# Reading the interface between a minibinder and a tetratricopeptide repeat protein

The starting design is an 81-residue minibinder that lays its second helix against a mostly helical surface of a tetratricopeptide repeat protein from Streptomyces brevispora.

Target sequence: MRPQDEGTADVPRARALLERHRGRSLRGLGRFEESRDRLGAALRYFRANGDTYNTARTLTDLAETWLDASDTAAARPLIEAAITTLSGQGAEYHVAHLRGMRERCLAEERGTG

Starting binder: MSEVLKYKAPFEDSYVYIYPVDDDHAVVYSEKFGIEIEVNIDDKLQLLIDLFKEMSKKGYSLSEIFDLFDDFEDALKPYKQ

Predicted complex (target, then binder):
Amino acid sequence: MRPQDEGTADVPRARALLERHRGRSLRGLGRFEESRDRLGAALRYFRANGDTYNTARTLTDLAETWLDASDTAAARPLIEAAITTLSGQGAEYHVAHLRGMRERCLAEERGTG
Amino acid sequence: MSEVLKYKAPFEDSYVYIYPVDDDHAVVYSEKFGIEIEVNIDDKLQLLIDLFKEMSKKGYSLSEIFDLFDDFEDALKPYKQ
Repeated sequence: MRPQDEGTADVPRARALLERHRGRSLRGLGRFEESRDRLGAALRYFRANGDTYNTARTLTDLAETWLDASDTAAARPLIEAAITTLSGQGAEYHVAHLRGMRERCLAEERGTG
Repeated sequence: MSEVLKYKAPFEDSYVYIYPVDDDHAVVYSEKFGIEIEVNIDDKLQLLIDLFKEMSKKGYSLSEIFDLFDDFEDALKPYKQ
């Protein structure tokens, strides 16, 4: 049964997921531009293929990379877009995480004054 | 069960479970894929290797392996150092 599911864009999709994980690792290393480049590749794939769930998941990772680089202005629109999509899909675990990221934006903006 | 998580997977609604064993180890279980393995919580490379081995034996695709890896890594976050 599962071998019969292999025909729907498996390798390109697996590559996009791998790029997302590479982006997460690069963020952990503080290599933020490289992280965003890898995440951008994944994002382009998921958008082009109409994968709204993984598009929103990748926007979450991009937003987290911007937050780790202390750029809340770049992160906020990505957070809001991801919340909108994932809330509409009932992905409560991921929405809760994104709300925490939004609160982090607010706290950091208060501290910049 | 220590934790029950529900994700909107690309294919269907599904749950993954985390059963802590000790400070460094947990058993991770997927209902959808029938995958159960004991993992070192902080060794994500070994998790991916183990998933590849177990899921390839069952005929799952690379895409499915990475999907489950995402779900387990997310579910393990509260237990990580």

At the head of that helix, binder S61, L62 and S63 hydrogen-bond to target D10. Binder F66 rests against target A14, L17 and L18, while binder D67, D70 and D74 form salt bridges with target arginines. From the first strand, binder Y7 reaches target Y93 and H94.

Every structure and binding outcome here is computed, and none is measured. Each step makes substitutions in the parent, the best binder so far, and a variant replaces the parent only if it is predicted to bind better.

## The second helix and its surroundings

Step 1. Binder S63 hydrogen-bonds to target R13 and, through its backbone, to target D10. Is binding enhanced by S63->Y?

Result: No, it is predicted to diminish, and the parent stays. The variant has no dependable placement on the target. A tyrosine ring may be too bulky where the helix approaches so closely.

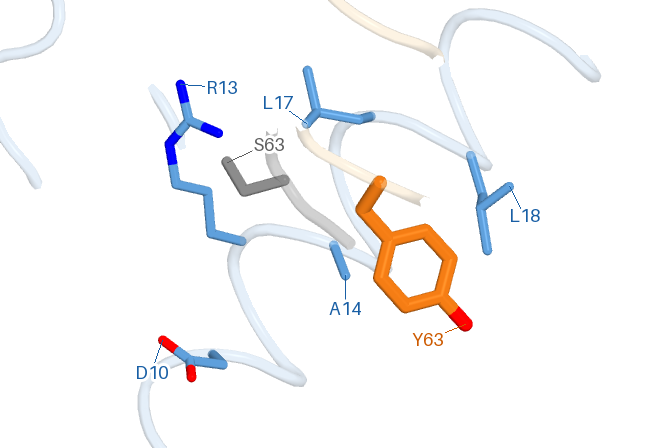
S63->Y near target D10, R13 and A14, with the old side chain gray, the new one orange and target residues blue. Here and below, any dashes link polar atoms that lie close in one sampled model; the text counts only contacts that most of the models share.

Step 2. Binder K44 grazes target S25, binder F69 leans on target H21, and binder A75 has no lasting contact. Would you keep or drop a variant with K44->R, F69->L and A75->S?

Result: Drop it; predicted binding suffers. Its pose is uncertain. Losing the ring beside target H21 could matter, but the substitutions cannot be judged separately.

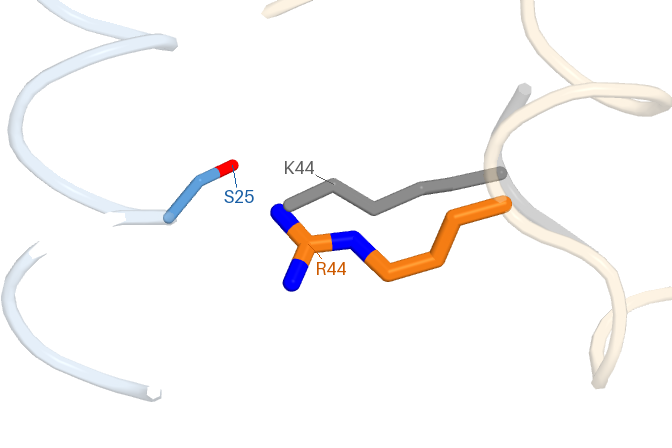
K44->R near target S25, overlaid on the parent's pose.

Step 3. Binder Y60, in the loop before the second helix, makes no steady target contact. Does Y60->E disrupt association?

Result: Yes, modelled association is disrupted, so tyrosine remains. No reliable pose emerges, and the parent's contacts do not explain the loss.

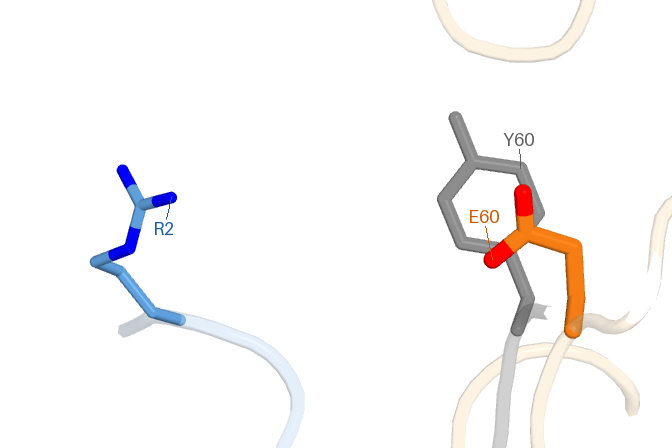
Y60->E shown with target R2.

Step 4. Binder S61 and the backbone of binder L62 hydrogen-bond to target D10. How would you describe the impact of S61->R with L62->I?

Result: Negative, by prediction, and neither is kept. The placement becomes doubtful. A long arginine or a beta-branched isoleucine might disturb the close fit around target D10.

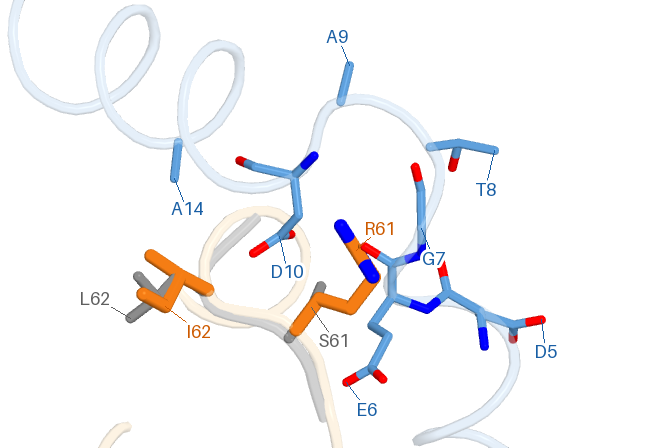
S61->R and L62->I near target D5 through D10 and A14, overlaid on the parent's pose.

## The loops and the middle of the helix

Step 5. Binder K8, on the first strand, and Y60 lack steady contacts, while binder K32, in a loop, just brushes target R2. Is binding enhanced by K8->H, K32->T and Y60->M?

Result: No, computed binding is diminished, leaving the parent in place. Without a trustworthy pose, the contacts offer no explanation.

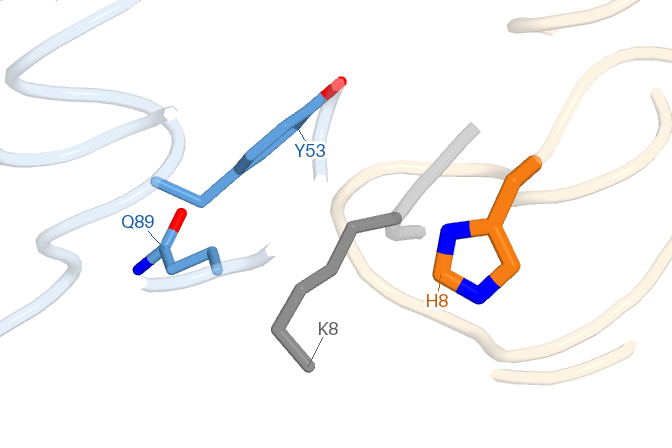
K8->H with target Y53 and Q89, overlaid on the parent's pose.

Step 6. Binder F11 sits in a loop with no consistent partner on the target. Would you keep or drop F11->Q?

Result: Keep it; predicted binding improves greatly, and this becomes the parent. Q11 hydrogen-bonds to target R13 and N54 and lies against target Y53. Its amide can both donate and accept hydrogen bonds, which probably suits this polar patch better than a phenyl ring does. Among other adjustments, binder P10 and D74 settle against target H94, while binder S63 loses its bond to target R13.

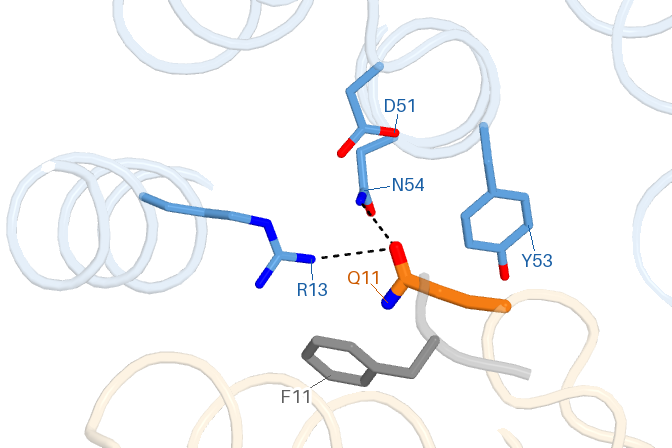
F11->Q among target R13, D51, Y53 and N54, with the old binder overlaid on the new pose.

Step 7. Binder Q11 now bonds to target R13 and N54, and binder F66 covers target A14, L17 and L18. Does Q11->Y with F66->V disrupt association?

Result: Yes, severely in the prediction, so the parent stands. The binder shifts. Y11 still meets target Y53 but lacks the hydrogen bonds, and the shorter V66 no longer reaches target A14. Either loss could contribute.

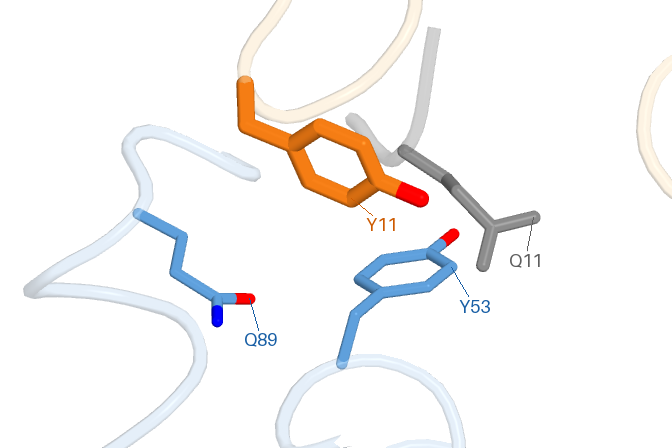
Q11->Y with target Y53 and Q89, with the old binder overlaid on the new pose.

Step 8. Neither binder K32, in its loop, nor binder E64, on the second helix, holds a target contact. What impact do K32->Y and E64->Q have on binding?

Result: Positive, by prediction, and both pass into the parent. Y32 remains without a partner, while Q64 skims target R2, P3 and D5. Binder S63 regains its hydrogen bond to target R13 but gives up those to the backbone of target D10 and A14. Removing a negative charge near target D5 may help, although neither substitution is tested alone.

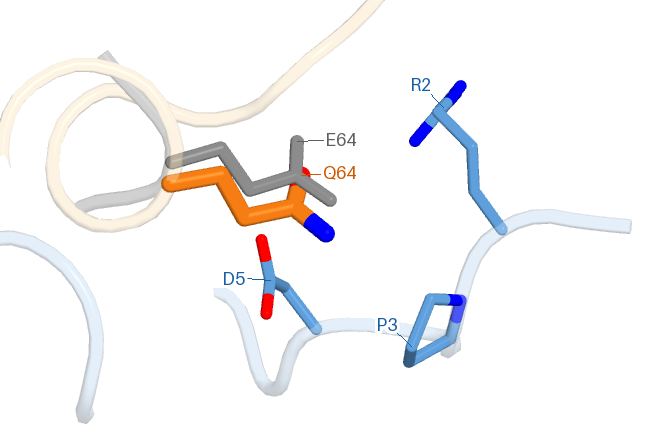
E64->Q beside target R2, P3 and D5.

## The acidic face and its flanks

Step 9. Midway along the second helix, binder D70 forms salt bridges with target R20 and R24 and hydrogen-bonds to target H21. Is binding enhanced by D70->L?

Result: No, it is predicted to fall sharply, and aspartate stays. The variant finds no convincing pose. Leucine offers neither a charge nor side-chain hydrogen bonds, so it probably leaves this basic patch unsatisfied.

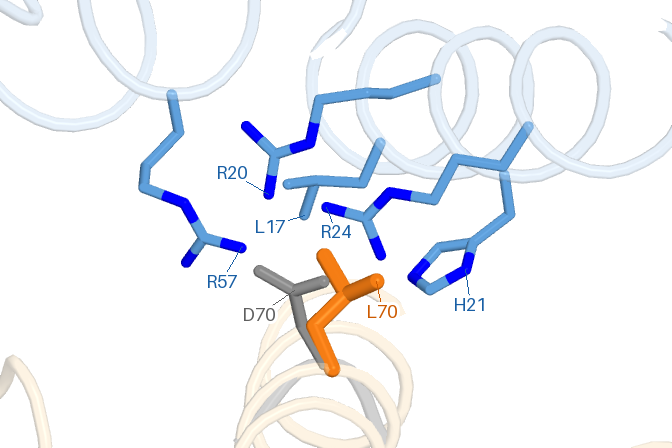
D70->L near target R20, H21 and R24, overlaid on the parent's pose.

Step 10. Binder K58, on the first helix, has no regular contact. Binder Y60 now rests on target R2, and binder P78, late in the second helix, on target Y93. Would you keep or drop K58->E, Y60->F and P78->V together?

Result: Drop them; modelled binding suffers badly. The complex is too uncertain for its contacts to identify a cause.

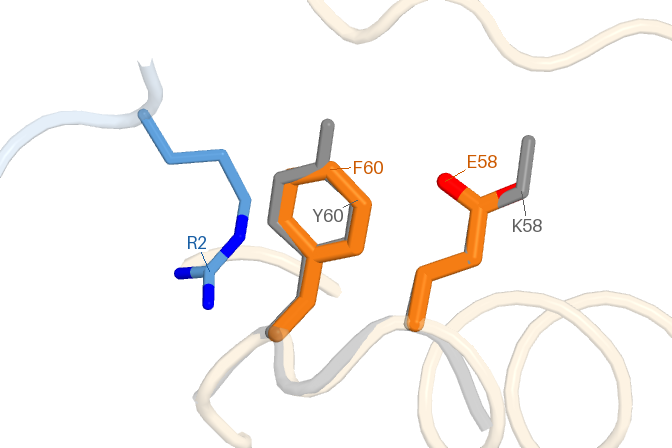
K58->E and Y60->F with target R2, overlaid on the parent's pose.

Step 11. Binder D74 pairs with the charge of target R57 and touches target H94, whereas binder K58 has no steady partner. Does K58->P with D74->F disrupt association?

Result: Yes, computed association is heavily disrupted, and the parent is retained. F74 lies against target Y93, H94 and H97, but the salt bridge is gone, the pose moves, and binder D70 loses its hydrogen bond to target H21. Aromatic packing may be a poor exchange for charge pairing, and proline may also distort the first helix.

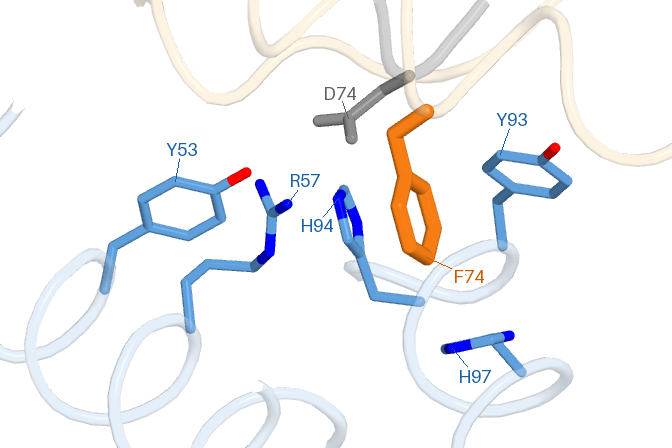
D74->F among target R57, Y93, H94 and H97.

## The loops and the first strand

Step 12. Binder Q11 bonds to target R13 and N54 and touches target Y53; binder Y32 has no stable contact. How would you describe the impact of Q11->E with Y32->I?

Result: Strongly negative, by prediction, so neither is carried forward. No clear pose forms. Glutamate resembles glutamine in shape, but it cannot donate a side-chain hydrogen bond and might be repelled by target D51. An effect of Y32->I cannot be excluded.

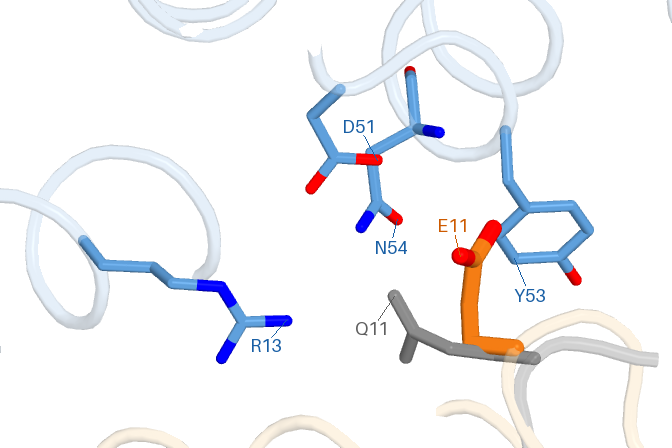
Q11->E among target R13, D51, Y53 and N54, overlaid on the parent's pose.

Step 13. Binder Y60 lies against target R2. Is binding enhanced by Y60->F alone?

Result: No, predicted binding is essentially unaltered, and the parent keeps tyrosine. F60 contacts target R2 and P3, so the hydroxyl seems dispensable. This substitution alone therefore does not account for step 10.

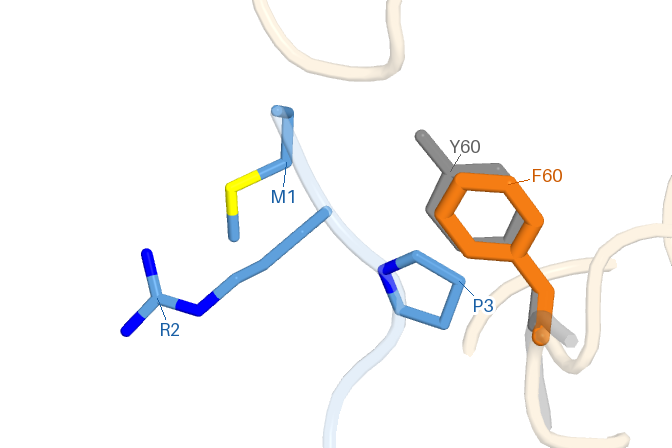
Y60->F beside target M1, R2 and P3.

Step 14. Binder Y7 nestles against target Y93 and H94, hydrogen-bonding to the latter. Binder S61 bonds to target D10, and binder D67 forms a salt bridge with target R13. Would you keep or drop Y7->K, S61->D and D67->A together?

Result: Drop them; binding is expected to suffer greatly. The placement is unresolved. A missing ring, a new acid beside target D10 and a lost salt bridge are all plausible causes.

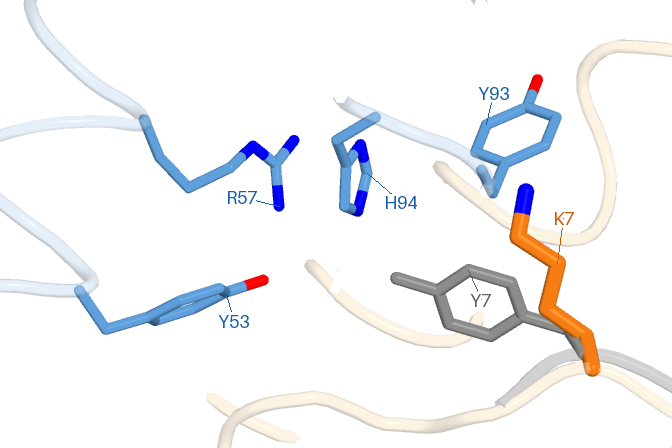
Y7->K near target Y53, R57, Y93 and H94, overlaid on the parent's pose.

## Along the length of the second helix

Step 15. Binder F66 covers target A14, L17 and L18. Binder K77 only grazes target E64, Y93 and H97, and binder P78 sits against target Y93. Do F66->L, K77->N and P78->V disrupt association?

Result: No, association is predicted to be promoted, and the variant becomes the parent. L66 covers the same hydrophobic patch, while N77 and V78 both meet target Y93, N77 with a hydrogen bond. Binder E73 takes over from D70 in pairing with target R24, and binder D74 replaces Y7 in hydrogen-bonding to target H94.

A better fit around target Y93 may explain the gain, but no single substitution can claim it. Since V78 is tolerated here, suspicion for step 10 leans toward K58->E.

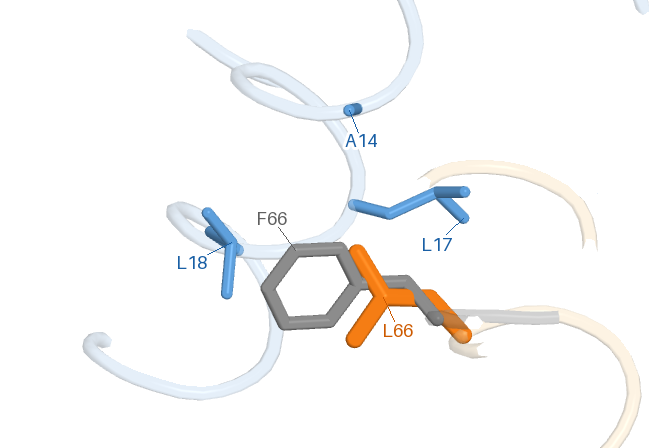
F66->L against target A14, L17 and L18.

Step 16. Binder L62 touches target A14, binder L66 spans target A14, L17 and L18, and binder F69 meets target H21. What impact do L62->H, L66->F and F69->Y have?

Result: Negligible, by prediction, so the parent is unchanged. The H62 backbone bonds to target D10, F66 lies over target L17, L18 and H21, and Y69 stays against target H21. These positions appear to accept alternatives that preserve packing, although opposing effects could cancel.

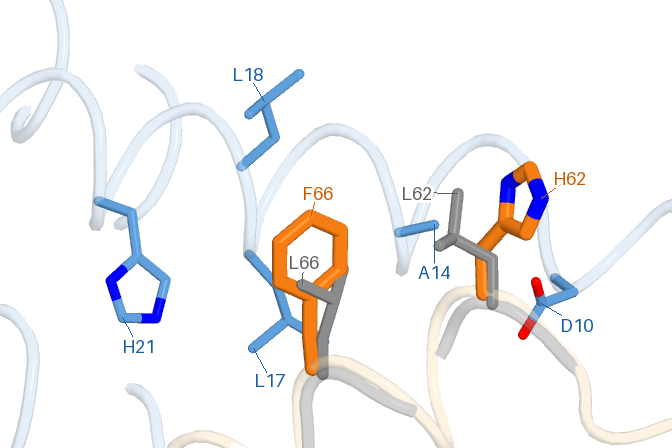
L66->F and L62->H with target D10, A14, L17, L18 and H21.

Step 17. Binder S61 presses against target D10 and hydrogen-bonds to it. Binder D22, on the second strand, and Y60 have no persistent contact in this parent. Is binding enhanced by D22->S, Y60->F and S61->T?

Result: No, modelled binding is about the same, and the parent stays. S22 and F60 gain no partners. T61 reproduces the contacts with target D10, presumably because it too is small and carries a hydroxyl.

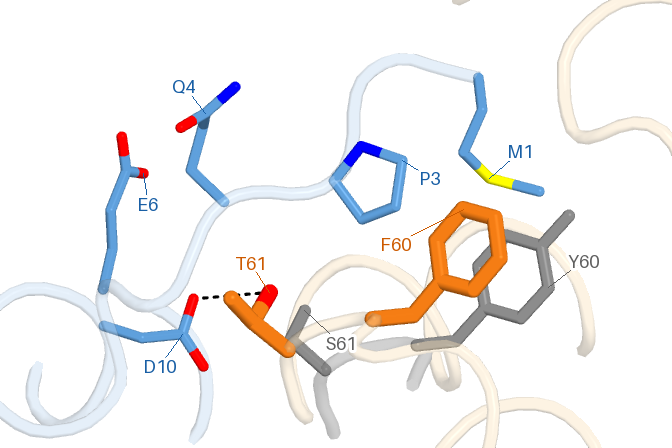
S61->T and Y60->F with target M1, P3, Q4, E6 and D10.

Step 18. Binder Q11 bonds to target R13 and N54, binder D70 engages target R20 and H21, and binder E73 pairs with target R24. Would you keep or drop Q11->R, D70->A and E73->Q together?

Result: Drop them; computed binding is far weaker. No credible pose remains. Removing acids while adding a positive charge probably clashes with this arginine-rich surface, though each substitution's share is unknown.

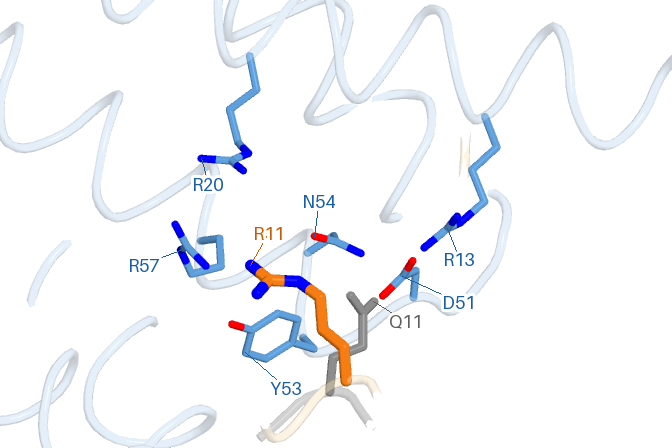
Q11->R near target R13, R20, N54 and R57, overlaid on the parent's pose.

Step 19. Binder S63 bonds to target D10, and binder D67 pairs with target R13. Binder D74 pairs with target R57 and also contacts target Y93 and H94. Do S63->D, D67->E and D74->T disrupt association?

Result: Yes, a large disruption is predicted, and the parent holds. The variant cannot be placed with confidence. D63 may repel target D10, T74 cannot form a salt bridge, and E67 keeps its charge but changes its reach. Any of these could contribute.

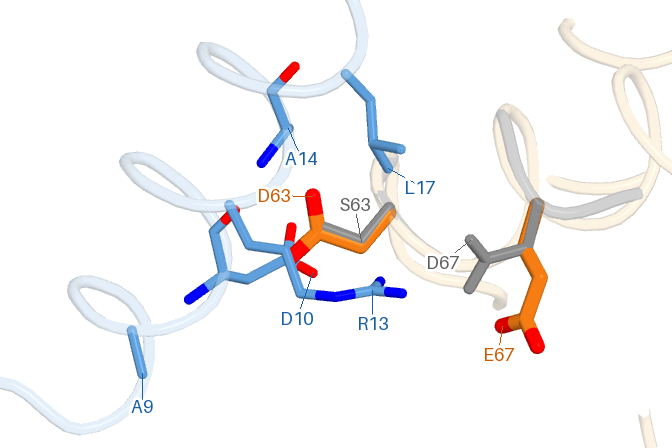
S63->D and D67->E near target D10, R13 and A14, overlaid on the parent's pose.

## The whole interface

The best design comes from step 15 and is predicted to bind far better than the start, with a confidently modelled interface. It carries F11->Q, K32->Y, E64->Q, F66->L, K77->N and P78->V.

Final binder: MSEVLKYKAPQEDSYVYIYPVDDDHAVVYSEYFGIEIEVNIDDKLQLLIDLFKEMSKKGYSLSQILDLFDDFEDALNVYKQ

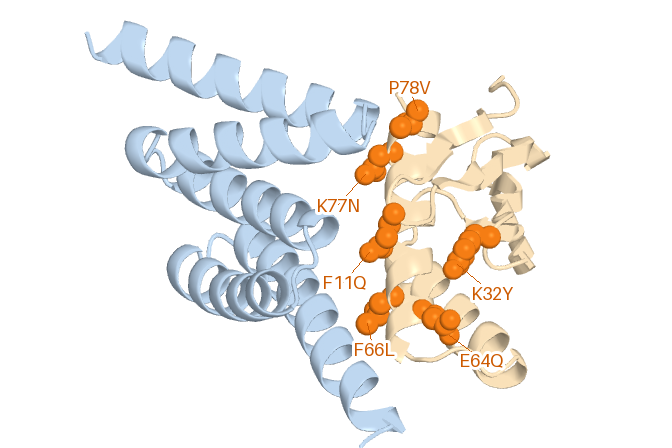
The final complex, with the target pale blue, the binder pale orange and side chains that differ from the start as orange spheres.

The predictions favor a helix whose acidic face matches the target's arginines: binder D67, D70, E73 and D74 opposite target R13, R20, R24 and R57, respectively. They also favor a neutral amide at binder position 11, bonding to target R13 and N54. Binder D70 and Q11 have the clearest support, since single substitutions isolate their effects.

Around these, the favored binders have small hydroxyl-bearing residues at positions 61 and 63 beside target D10, leucine or phenylalanine at 66 over target L17 and L18, and an aromatic ring at 69 against target H21. Binder N77 and V78 fit against target Y93, although their benefit is seen only together with L66.

The predictions argue against stripping acids from the helix face, putting tyrosine at binder position 63 or putting glutamate at 60. Less directly, combined substitutions warn against charge at binder positions 11, 61 and 63, and against replacing binder K58 with glutamate or proline. A residue without a steady target contact is not necessarily free to change.